# Reading an Antibody Interface, One Replacement at a Time

The target is a KilA-N DNA-binding domain-containing protein.

Target sequence: MAKVKNSIKLVLPDEAVISRIYLIRGKKVMLDRDLAEMYGVETRVLNQAVQRNIDRFPKDFIFQLSIKEFENWKSQTVISNSVKMGLRKRPFAFTEQGVSMLSGVLNSAIAVQVHIQIIRIFTKMRDVVDQ

Starting antibody, heavy chain (HC) and light chain (LC), each numbered sequentially: VH: DVQLQESGPSLVKPSQTLSLTCSVTGDSVTNGRDSWIRKFPGNRLEYMGYVFDDELLFYNPSLKSRISITRDTSKNQYYLDLNSVTTEDTATYYCANVRGEYWGQGTLVTVSA VL: DIVLTQSPATLSVTPGNSVSLSCRASQSIGDRLHWYQQKSHESPRLLIKFASQLESGIPSRFSGSGSGTDFTLSINSVETEDFGMYFCQQAKQQLRTFGGGTKLEIK

The two are predicted to dock like this:
Amino acid sequence: MAKVKNSIKLVLPDEAVISRIYLIRGKKVMLDRDLAEMYGVETRVLNQAVQRNIDRFPKDFIFQLSIKEFENWKSQTVISNSVKMGLRKRPFAFTEQGVSMLSGVLNSAIAVQVHIQIIRIFTKMRDVVDQ
Amino acid sequence: DVQLQESGPSLVKPSQTLSLTCSVTGDSVTNGRDSWIRKFPGNRLEYMGYVFDDELLFYNPSLKSRISITRDTSKNQYYLDLNSVTTEDTATYYCANVRGEYWGQGTLVTVSA
Amino acid sequence: DIVLTQSPATLSVTPGNSVSLSCRASQSIGDRLHWYQQKSHESPRLLIKFASQLESGIPSRFSGSGSGTDFTLSINSVETEDFGMYFCQQAKQQLRTFGGGTKLEIK
Repeated sequence: MAKVKNSIKLVLPDEAVISRIYLIRGKKVMLDRDLAEMYGVETRVLNQAVQRNIDRFPKDFIFQLSIKEFENWKSQTVISNSVKMGLRKRPFAFTEQGVSMLSGVLNSAIAVQVHIQIIRIFTKMRDVVDQ
Repeated sequence: DVQLQESGPSLVKPSQTLSLTCSVTGDSVTNGRDSWIRKFPGNRLEYMGYVFDDELLFYNPSLKSRISITRDTSKNQYYLDLNSVTTEDTATYYCANVRGEYWGQGTLVTVSA
Repeated sequence: DIVLTQSPATLSVTPGNSVSLSCRASQSIGDRLHWYQQKSHESPRLLIKFASQLESGIPSRFSGSGSGTDFTLSINSVETEDFGMYFCQQAKQQLRTFGGGTKLEIK
């Protein structure tokens, strides 16, 4: 069960959330680190909640980036050198369906509000990505 | 389609390490769903453990210091090592995804002097 | 550990009749119960997930019900291919445990 951080919630503008949606394996995904920030929990806490509930996450909800995908993501993402140096573990990627399930397993009021924002953004993006 | 296949020895002597391989096709071991289950004589099933990622895994406490589950993503395989086996470890060993949707055919391992 | 108790241990039925198999958990597991079938010389086959959700490809004569501690697998109009072992498995805790099984056999 993920803990809600203090009463002050991180409410990112829609544009900031959109910049945290990536196209990996032909799917729109969000990474565990970005979802954790939005839910106000540590990444480790988020992933432990997923592990405890892994039977609710079929393979089309979540996957771990491969080594190649992780290196590619690091090379193409605008992040600070200090953050890059702290990235030792390959992130888990959550599809839209994975994010929906994640909000249910986190069991918090913050998770519901964050989930609504994210789903609306996924809906808006459905026809925006050109290939 | 996802297919799992166990391989390894069918006979292991007491005190040795039982080592099994699960070869996976149609899916990737990086999806964090790799488990081992065994079935004892008398139809008792025991969940041995699973790997979510290299840092987040679960082992059955009854096996805690004896079991290791690892994976090799380049070969798309994952492995069971069970140390210090006794005749009580005689069982049919299955690899399966943690949700139970796909199972290997099972391999009987007999622990005998 | 969460103990799952299945009853009866053996259930004899004439094909065409309906049966119910029981699984009782030692503590509440919500809907985190799955049902498996295992025929002789085969691997377990997932039938029902989350107490009541029929797995893809499983005949509709199988159904599951219950929540909390008491769960039932029902087979409407048993067919000869249905004979074998049935196991429940809980996934509420990381230590997943199985029931002892019910053998469904021809009467």

Every structure and every change in binding described here is computed by a model that scores predicted interfaces; nothing is measured.

## Around target Gln51 and Phe57

HC Asp27 lies in the first heavy-chain loop, only grazing target Lys59, and HC Tyr50 in the second packs against target Gln51. Where does a variant with glutamate in place of HC Asp27 and arginine in place of HC Tyr50 stand relative to the starting design, our first incumbent?

Behind it, by prediction, so the incumbent stays. The model cannot place either new side chain with confidence. Arginine may cover Gln51 less well than an aromatic ring does, though the pair is tested together.

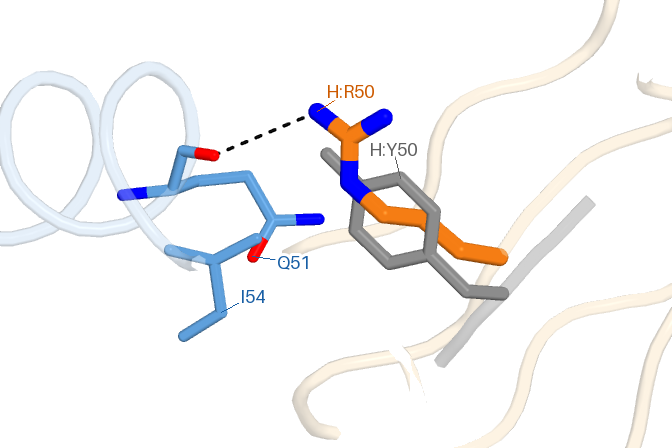
Arginine in place of HC Tyr50 near target Gln51 and Ile54, with the old side chain gray, the new one orange and the target blue. Dashes in these pictures mark polar contacts in a single prediction; the text counts only contacts that most of the models share.

HC Arg33 hydrogen-bonds to the backbone of target Phe57 and packs on target Lys59. HC Arg99, in the third loop, hydrogen-bonds to the backbone of target Asp55 and packs on Asp55 and Pro58. Would swapping in histidine for HC Arg33 and lysine for HC Arg99 improve the hit?

No, a large setback is predicted, and the incumbent holds. Neither replacement settles into a reliable position. Lysine keeps the positive charge at HC 99 but has fewer hydrogen-bonding groups, which may matter there.

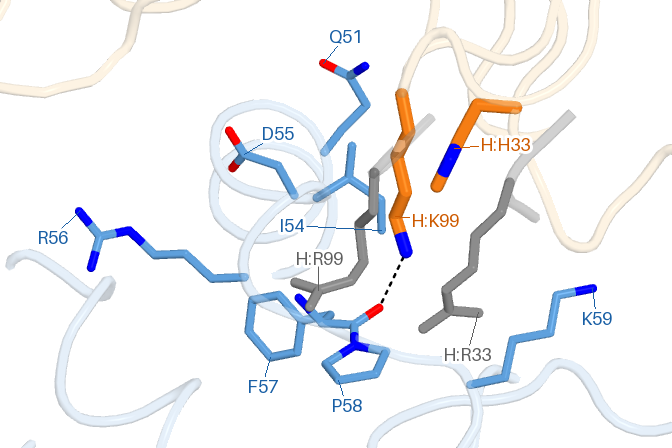
Lysine in place of HC Arg99 and histidine in place of HC Arg33, near target Asp55, Phe57 and Lys59.

Now take the same HC Arg33 and put tryptophan in its place, with valine in place of LC Ile29, which has no steady target contact. Is this likely to be harmful to binding?

No, it is likely beneficial: the model ranks it better, and both replacements carry forward. HC Trp33 packs on target Val50, Gln51 and Ile54, while LC Val29 stays out of contact. HC Tyr50 gains a hydrogen bond to Gln51, and HC Arg99 now packs on Ile54 and bonds to the backbone of Phe57. HC Phe52 gives up Val50, Gln51 and Ile54. A large aromatic side chain probably suits the apolar Val50 and Ile54.

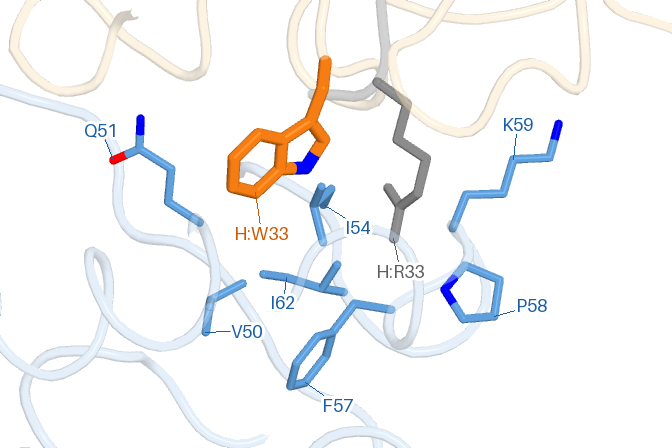
Tryptophan in place of HC Arg33, near target Val50, Gln51 and Ile54.

## Around target Phe92 and Arg56

HC Phe52 packs on target Phe92, and LC Phe50 packs on target Asp55 and Arg56. How would methionine in place of HC Phe52 and tyrosine in place of LC Phe50 change the interaction?

They would weaken it, the model predicts, and the incumbent stays. Yet HC Met52 touches target Gln51, Ile54 and Phe92, and LC Tyr50 packs on Asp55 and hydrogen-bonds to its backbone. Against that, LC Tyr50 no longer packs on Arg56, and HC Arg99 leaves Ile54 and bonds to the backbone of Asp55 instead of Phe57. These contacts do not clearly explain the result.

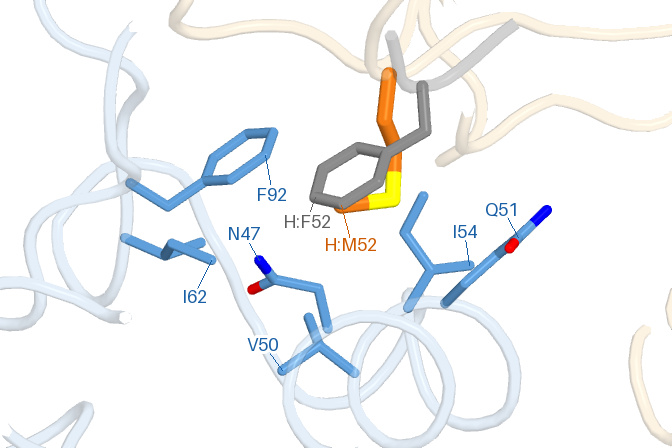
Methionine in place of HC Phe52, near target Gln51, Ile54 and Phe92.

LC Phe50 returns, this time replaced by glycine, with threonine in place of LC Arg96, which forms a salt bridge with target Asp55. What is the expected binding outcome?

Probably much diminished binding, so the incumbent is kept. The model has no dependable placement for either residue. Glycine has no side chain to pack and threonine no charge to offer Asp55, a likely double loss.

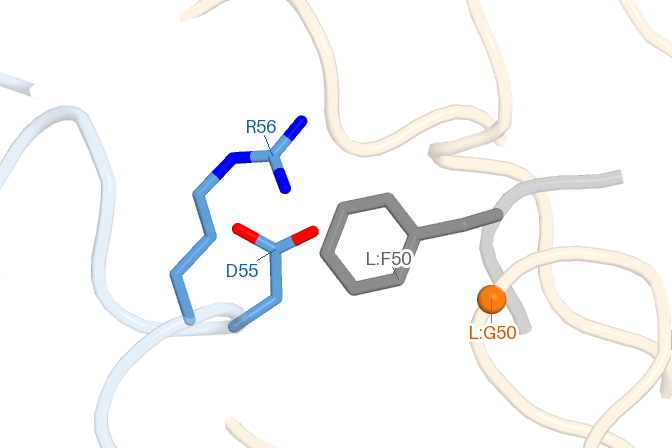
Glycine in place of LC Phe50, near target Asp55 and Arg56.

Next comes leucine in place of HC Phe52, which rests on target Phe92, and tyrosine in place of HC Leu56, which packs on target Asn47, Gln48 and Gln51. Where does this variant stand relative to the incumbent?

Behind it, according to the model, and it is set aside. HC Leu52 still reaches Phe92. HC Tyr56 packs on Asn47 and Lys89 but drops Gln48 and Gln51. Losing the ring at HC 52 may hurt, but the two replacements cannot be separated.

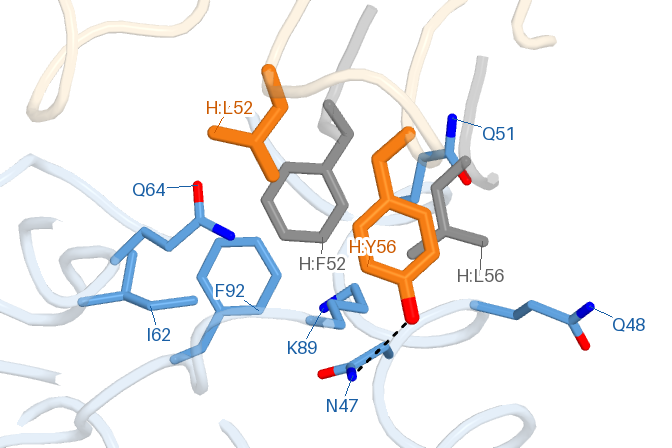
Tyrosine in place of HC Leu56 and leucine in place of HC Phe52, near target Asn47, Lys89 and Phe92.

## Around target Ile54 and Asp55

HC Arg99 now packs on target Ile54, Asp55, Phe57 and Pro58 and bonds to the backbone of Phe57. HC Tyr102 brushes target Lys59, and LC Gln94 brushes target Gln51. Would tyrosine for HC Arg99, phenylalanine for HC Tyr102 and tyrosine for LC Gln94 improve the hit?

No, the prediction is a large setback, and the incumbent remains. None of the three finds a trustworthy pose. Tyrosine at HC 99 brings no positive charge to the neighborhood of Asp55, one plausible cause.

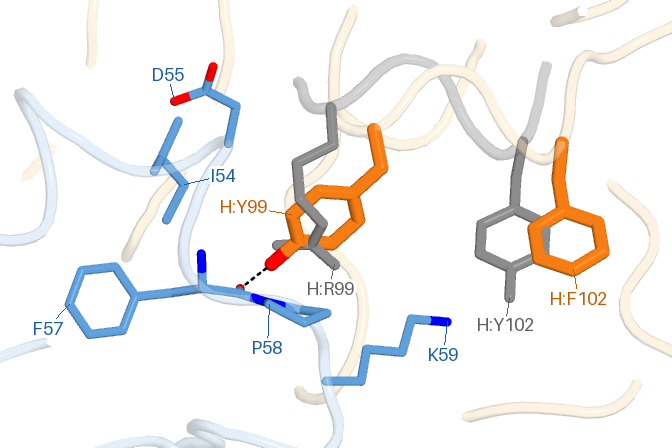
Tyrosine in place of HC Arg99 and phenylalanine in place of HC Tyr102, near target Ile54, Asp55 and Lys59.

HC Asp27 now forms a salt bridge with target Lys59, HC Val98 packs on target Ile54, and LC Phe50 covers target Asp55 and Arg56. Is it likely to be harmful to put glutamate, lysine and aspartate in their places, respectively?

Yes, likely very harmful, in the model's view, and the incumbent stands. All three new side chains are left without a firm position. Lysine is a poor match for apolar Ile54, and aspartate may be repelled by Asp55; the trial cannot divide the blame.

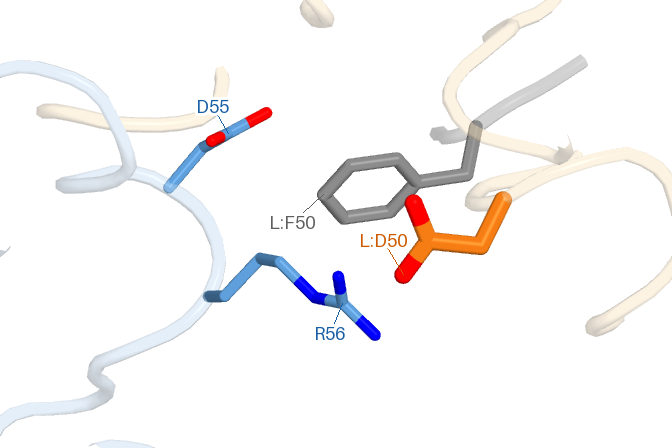
Aspartate in place of LC Phe50, near target Asp55 and Arg56.

How would tryptophan in place of HC Phe52, still on target Phe92, and isoleucine in place of HC Arg99, with the packing and backbone bond just described, change the interaction?

They would weaken it greatly, by prediction, and neither is kept. The model is unsure where both side chains go. Isoleucine can pack, but it has no charge or side-chain hydrogen bond, a likely cost beside Asp55.

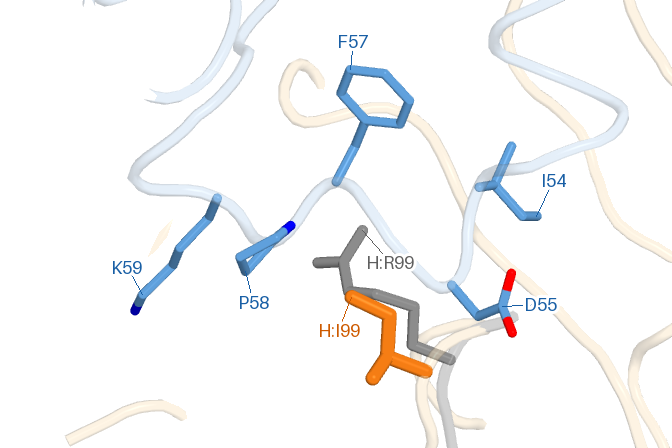
Isoleucine in place of HC Arg99, near target Ile54, Asp55 and Phe57.

## Around target Arg90, Lys59 and Arg56

HC Thr30 packs on target Gln64, HC Asp34 has no steady target contact, and LC Ala91 just meets target Asp55. What is the expected outcome of glutamate, tryptophan and isoleucine in their respective places?

Probably improved binding, and all three join the incumbent. HC Glu30 forms a salt bridge with target Arg90, LC Ile91 packs on Asp55, and HC Trp34 remains without steady contact. HC Tyr50 adds Ile54, HC Phe52 adds Gln64 and HC Leu56 adds Phe92. HC Glu55 loses a salt bridge with target Arg44, and HC Arg99 its bond to the Phe57 backbone. Opposite charges at Arg90 likely help, though the share of each replacement is unknown.

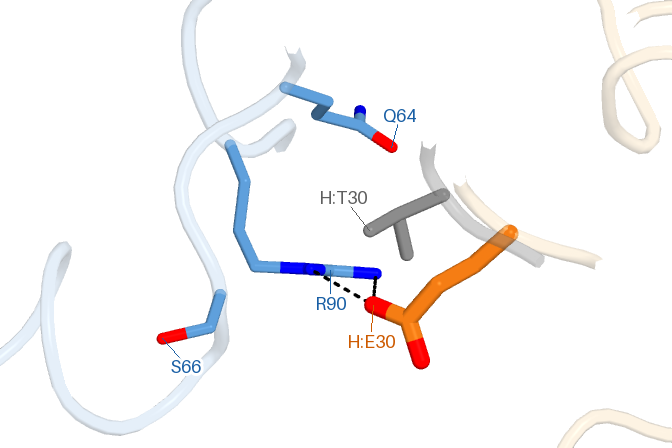
Glutamate in place of HC Thr30, near target Gln64 and Arg90.

HC Asp27 pairs with target Lys59, while HC Tyr50 hydrogen-bonds to target Gln51 and packs on it and Ile54. With glutamine in place of HC Asp27 and arginine in place of HC Tyr50, where does the variant stand?

Far behind the incumbent, the model predicts, so nothing changes. Neither new residue is placed with confidence. Glutamine cannot supply the negative charge that faces Lys59, and arginine lacks tyrosine's ring; either may contribute.

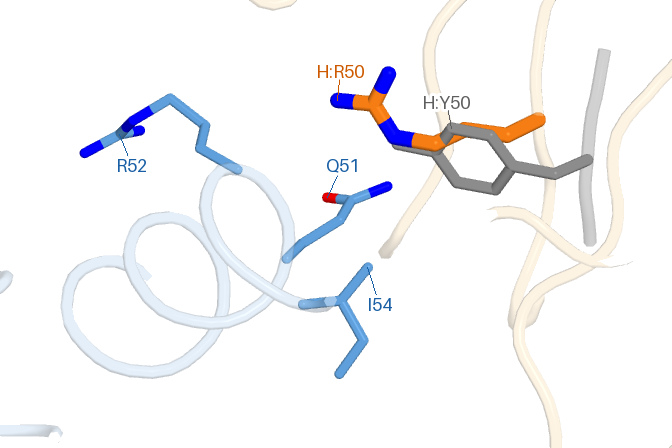
Arginine in place of HC Tyr50, near target Gln51, Arg52 and Ile54.

LC Arg32 hydrogen-bonds to target Asn53 and to the backbone of target Arg52, but sits close to the like charge of target Arg56. LC Gln94 skims target Gln51 and Arg52. Would asparagine for LC Arg32 and aspartate for LC Gln94 improve the hit?

Yes, an improvement is predicted, and both replacements are carried forward. LC Asn32 gives up the old bonds and makes one to Arg56, while LC Asp94 still only skims the same two residues. Relief from the like charges is a reasonable guess at the cause.

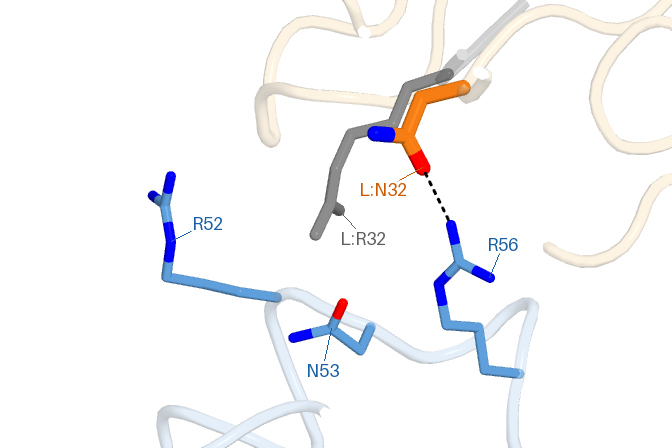
Asparagine in place of LC Arg32, near target Arg52, Asn53 and Arg56.

## Around target Gln51, Ile54 and Phe92 again

HC Trp33 packs on target Gln51 and Ile54, HC Glu55 lightly meets target Lys89, and HC Leu56 packs on target Phe92. Is it likely to be harmful to install phenylalanine, tryptophan and asparagine there, respectively?

Yes, likely very harmful by the model's estimate, and the incumbent is unchanged. HC Phe33 keeps both neighbors and HC Trp55 packs on Lys89, but HC Asn56 has only slight contacts. HC Tyr50 and HC Arg99 lose their packing on Ile54, and HC Asp53 its salt bridge with Lys89. Polar asparagine is probably a poor partner for Phe92, though it is one change of three.

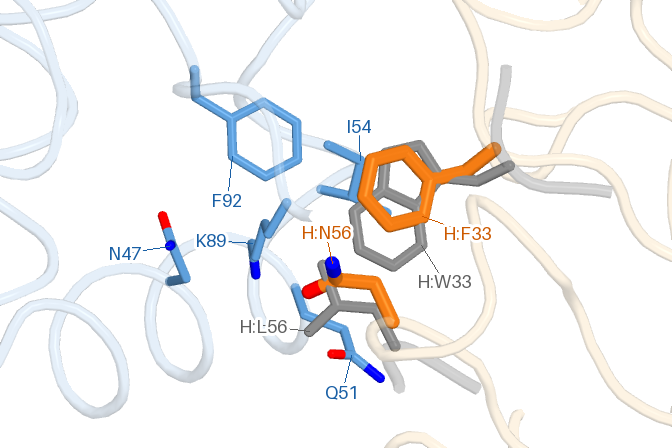
Phenylalanine in place of HC Trp33 and asparagine in place of HC Leu56, near target Gln51, Ile54 and Phe92.

HC Phe52 packs on target Gln64 and Phe92, LC Phe50 on target Asp55 and Arg56, and LC Ile91 on Asp55. How would leucine, isoleucine and asparagine in their respective places change the interaction?

They would weaken it greatly, the model expects, and the incumbent stays. No new side chain has a dependable pose. Two aromatic rings disappear together, which may be part of the cost.

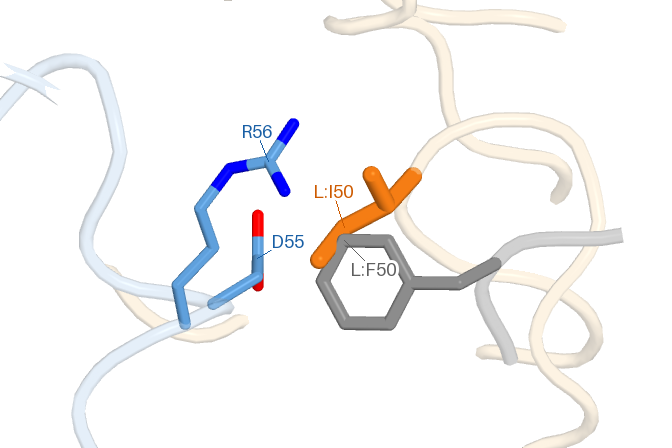
Isoleucine in place of LC Phe50, near target Asp55 and Arg56.

HC Tyr50 bonds to target Gln51 and packs on it and Ile54; LC Asp94 grazes target Gln51 and Arg52. What is the expected outcome of phenylalanine in place of the first and serine in place of the second?

Probably about unchanged binding, so the incumbent is retained. HC Phe50 keeps the packing but not the hydrogen bond, LC Ser94 grazes only Arg52, and HC Leu56 gains packing on Asn47. The ring at HC 50 may matter more than its hydroxyl.

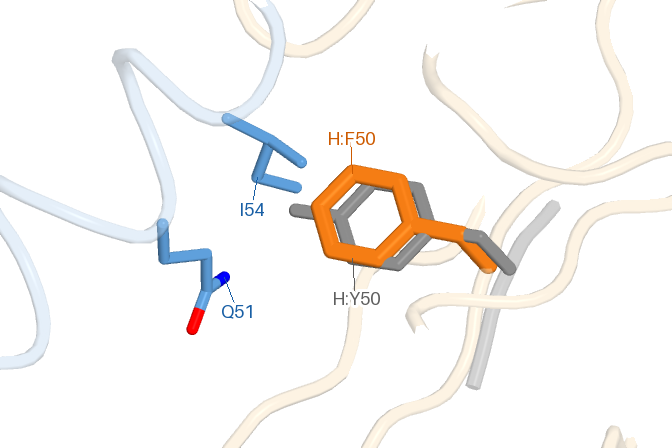
Phenylalanine in place of HC Tyr50, near target Gln51 and Ile54.

Consider arginine in place of HC Trp33, which packs on target Gln51 and Ile54, glutamine in place of LC Lys92, which has no steady contact, and leucine in place of LC Asp94, which grazes Gln51 and Arg52. Where does this variant stand?

Far behind the incumbent, by prediction, and it is not adopted. HC Arg33 packs on Ile54 alone, and HC Tyr50 and HC Arg99 both lose their packing there. The light-chain contacts hardly differ. Charged arginine probably serves this apolar spot less well than tryptophan.

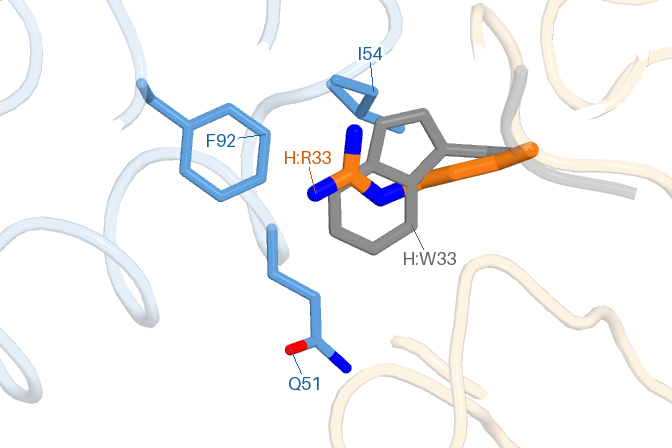
Arginine in place of HC Trp33, near target Gln51, Ile54 and Phe92.

## What this target wants from a binder

The overall best is therefore the incumbent that gained LC Asn32 and LC Asp94, predicted to bind far better than the starting design.

Final antibody, HC and LC: VH: DVQLQESGPSLVKPSQTLSLTCSVTGDSVENGWWSWIRKFPGNRLEYMGYVFDDELLFYNPSLKSRISITRDTSKNQYYLDLNSVTTEDTATYYCANVRGEYWGQGTLVTVSA VL: DIVLTQSPATLSVTPGNSVSLSCRASQSVGDNLHWYQQKSHESPRLLIKFASQLESGIPSRFSGSGSGTDFTLSINSVETEDFGMYFCQQIKQDLRTFGGGTKLEIK

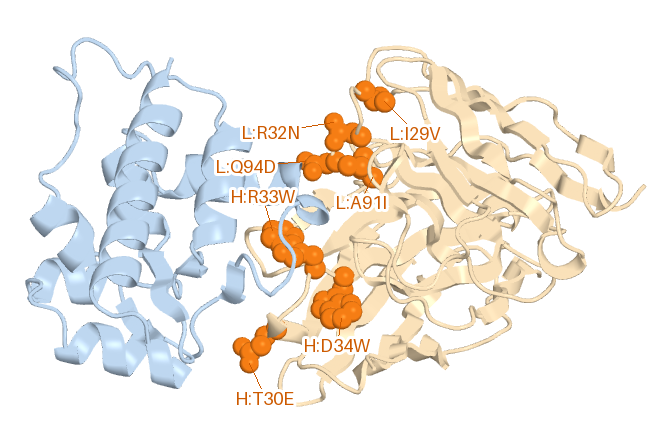
The whole final complex, target pale blue and binder pale orange, with side chains that differ from the start as orange spheres.

The predictions favor aromatic side chains over target Gln51 and Ile54: tryptophan at HC 33, and tyrosine or phenylalanine at HC 50. Arginine at HC 50 loses both times, though always with a change at HC 27. Phenylalanine at HC 52 and leucine at HC 56 suit the area around Phe92, and small, apolar HC Val98 suits Ile54.

Charge should be matched. HC Asp27, HC Glu30 and HC Asp53 face target Lys59, Arg90 and Lys89, while LC Asp31 and LC Asn32 meet Arg56. HC Arg99 and LC Arg96 serve Asp55, where LC Phe50 and LC Ile91 add packing.

The predictions advise against replacing HC Arg99, HC Phe52 or LC Phe50: every alternative tried there falls behind, though always alongside other replacements, so the blame stays shared. They also advise against setting like charges together. LC 94, with only slight contacts, seems more forgiving.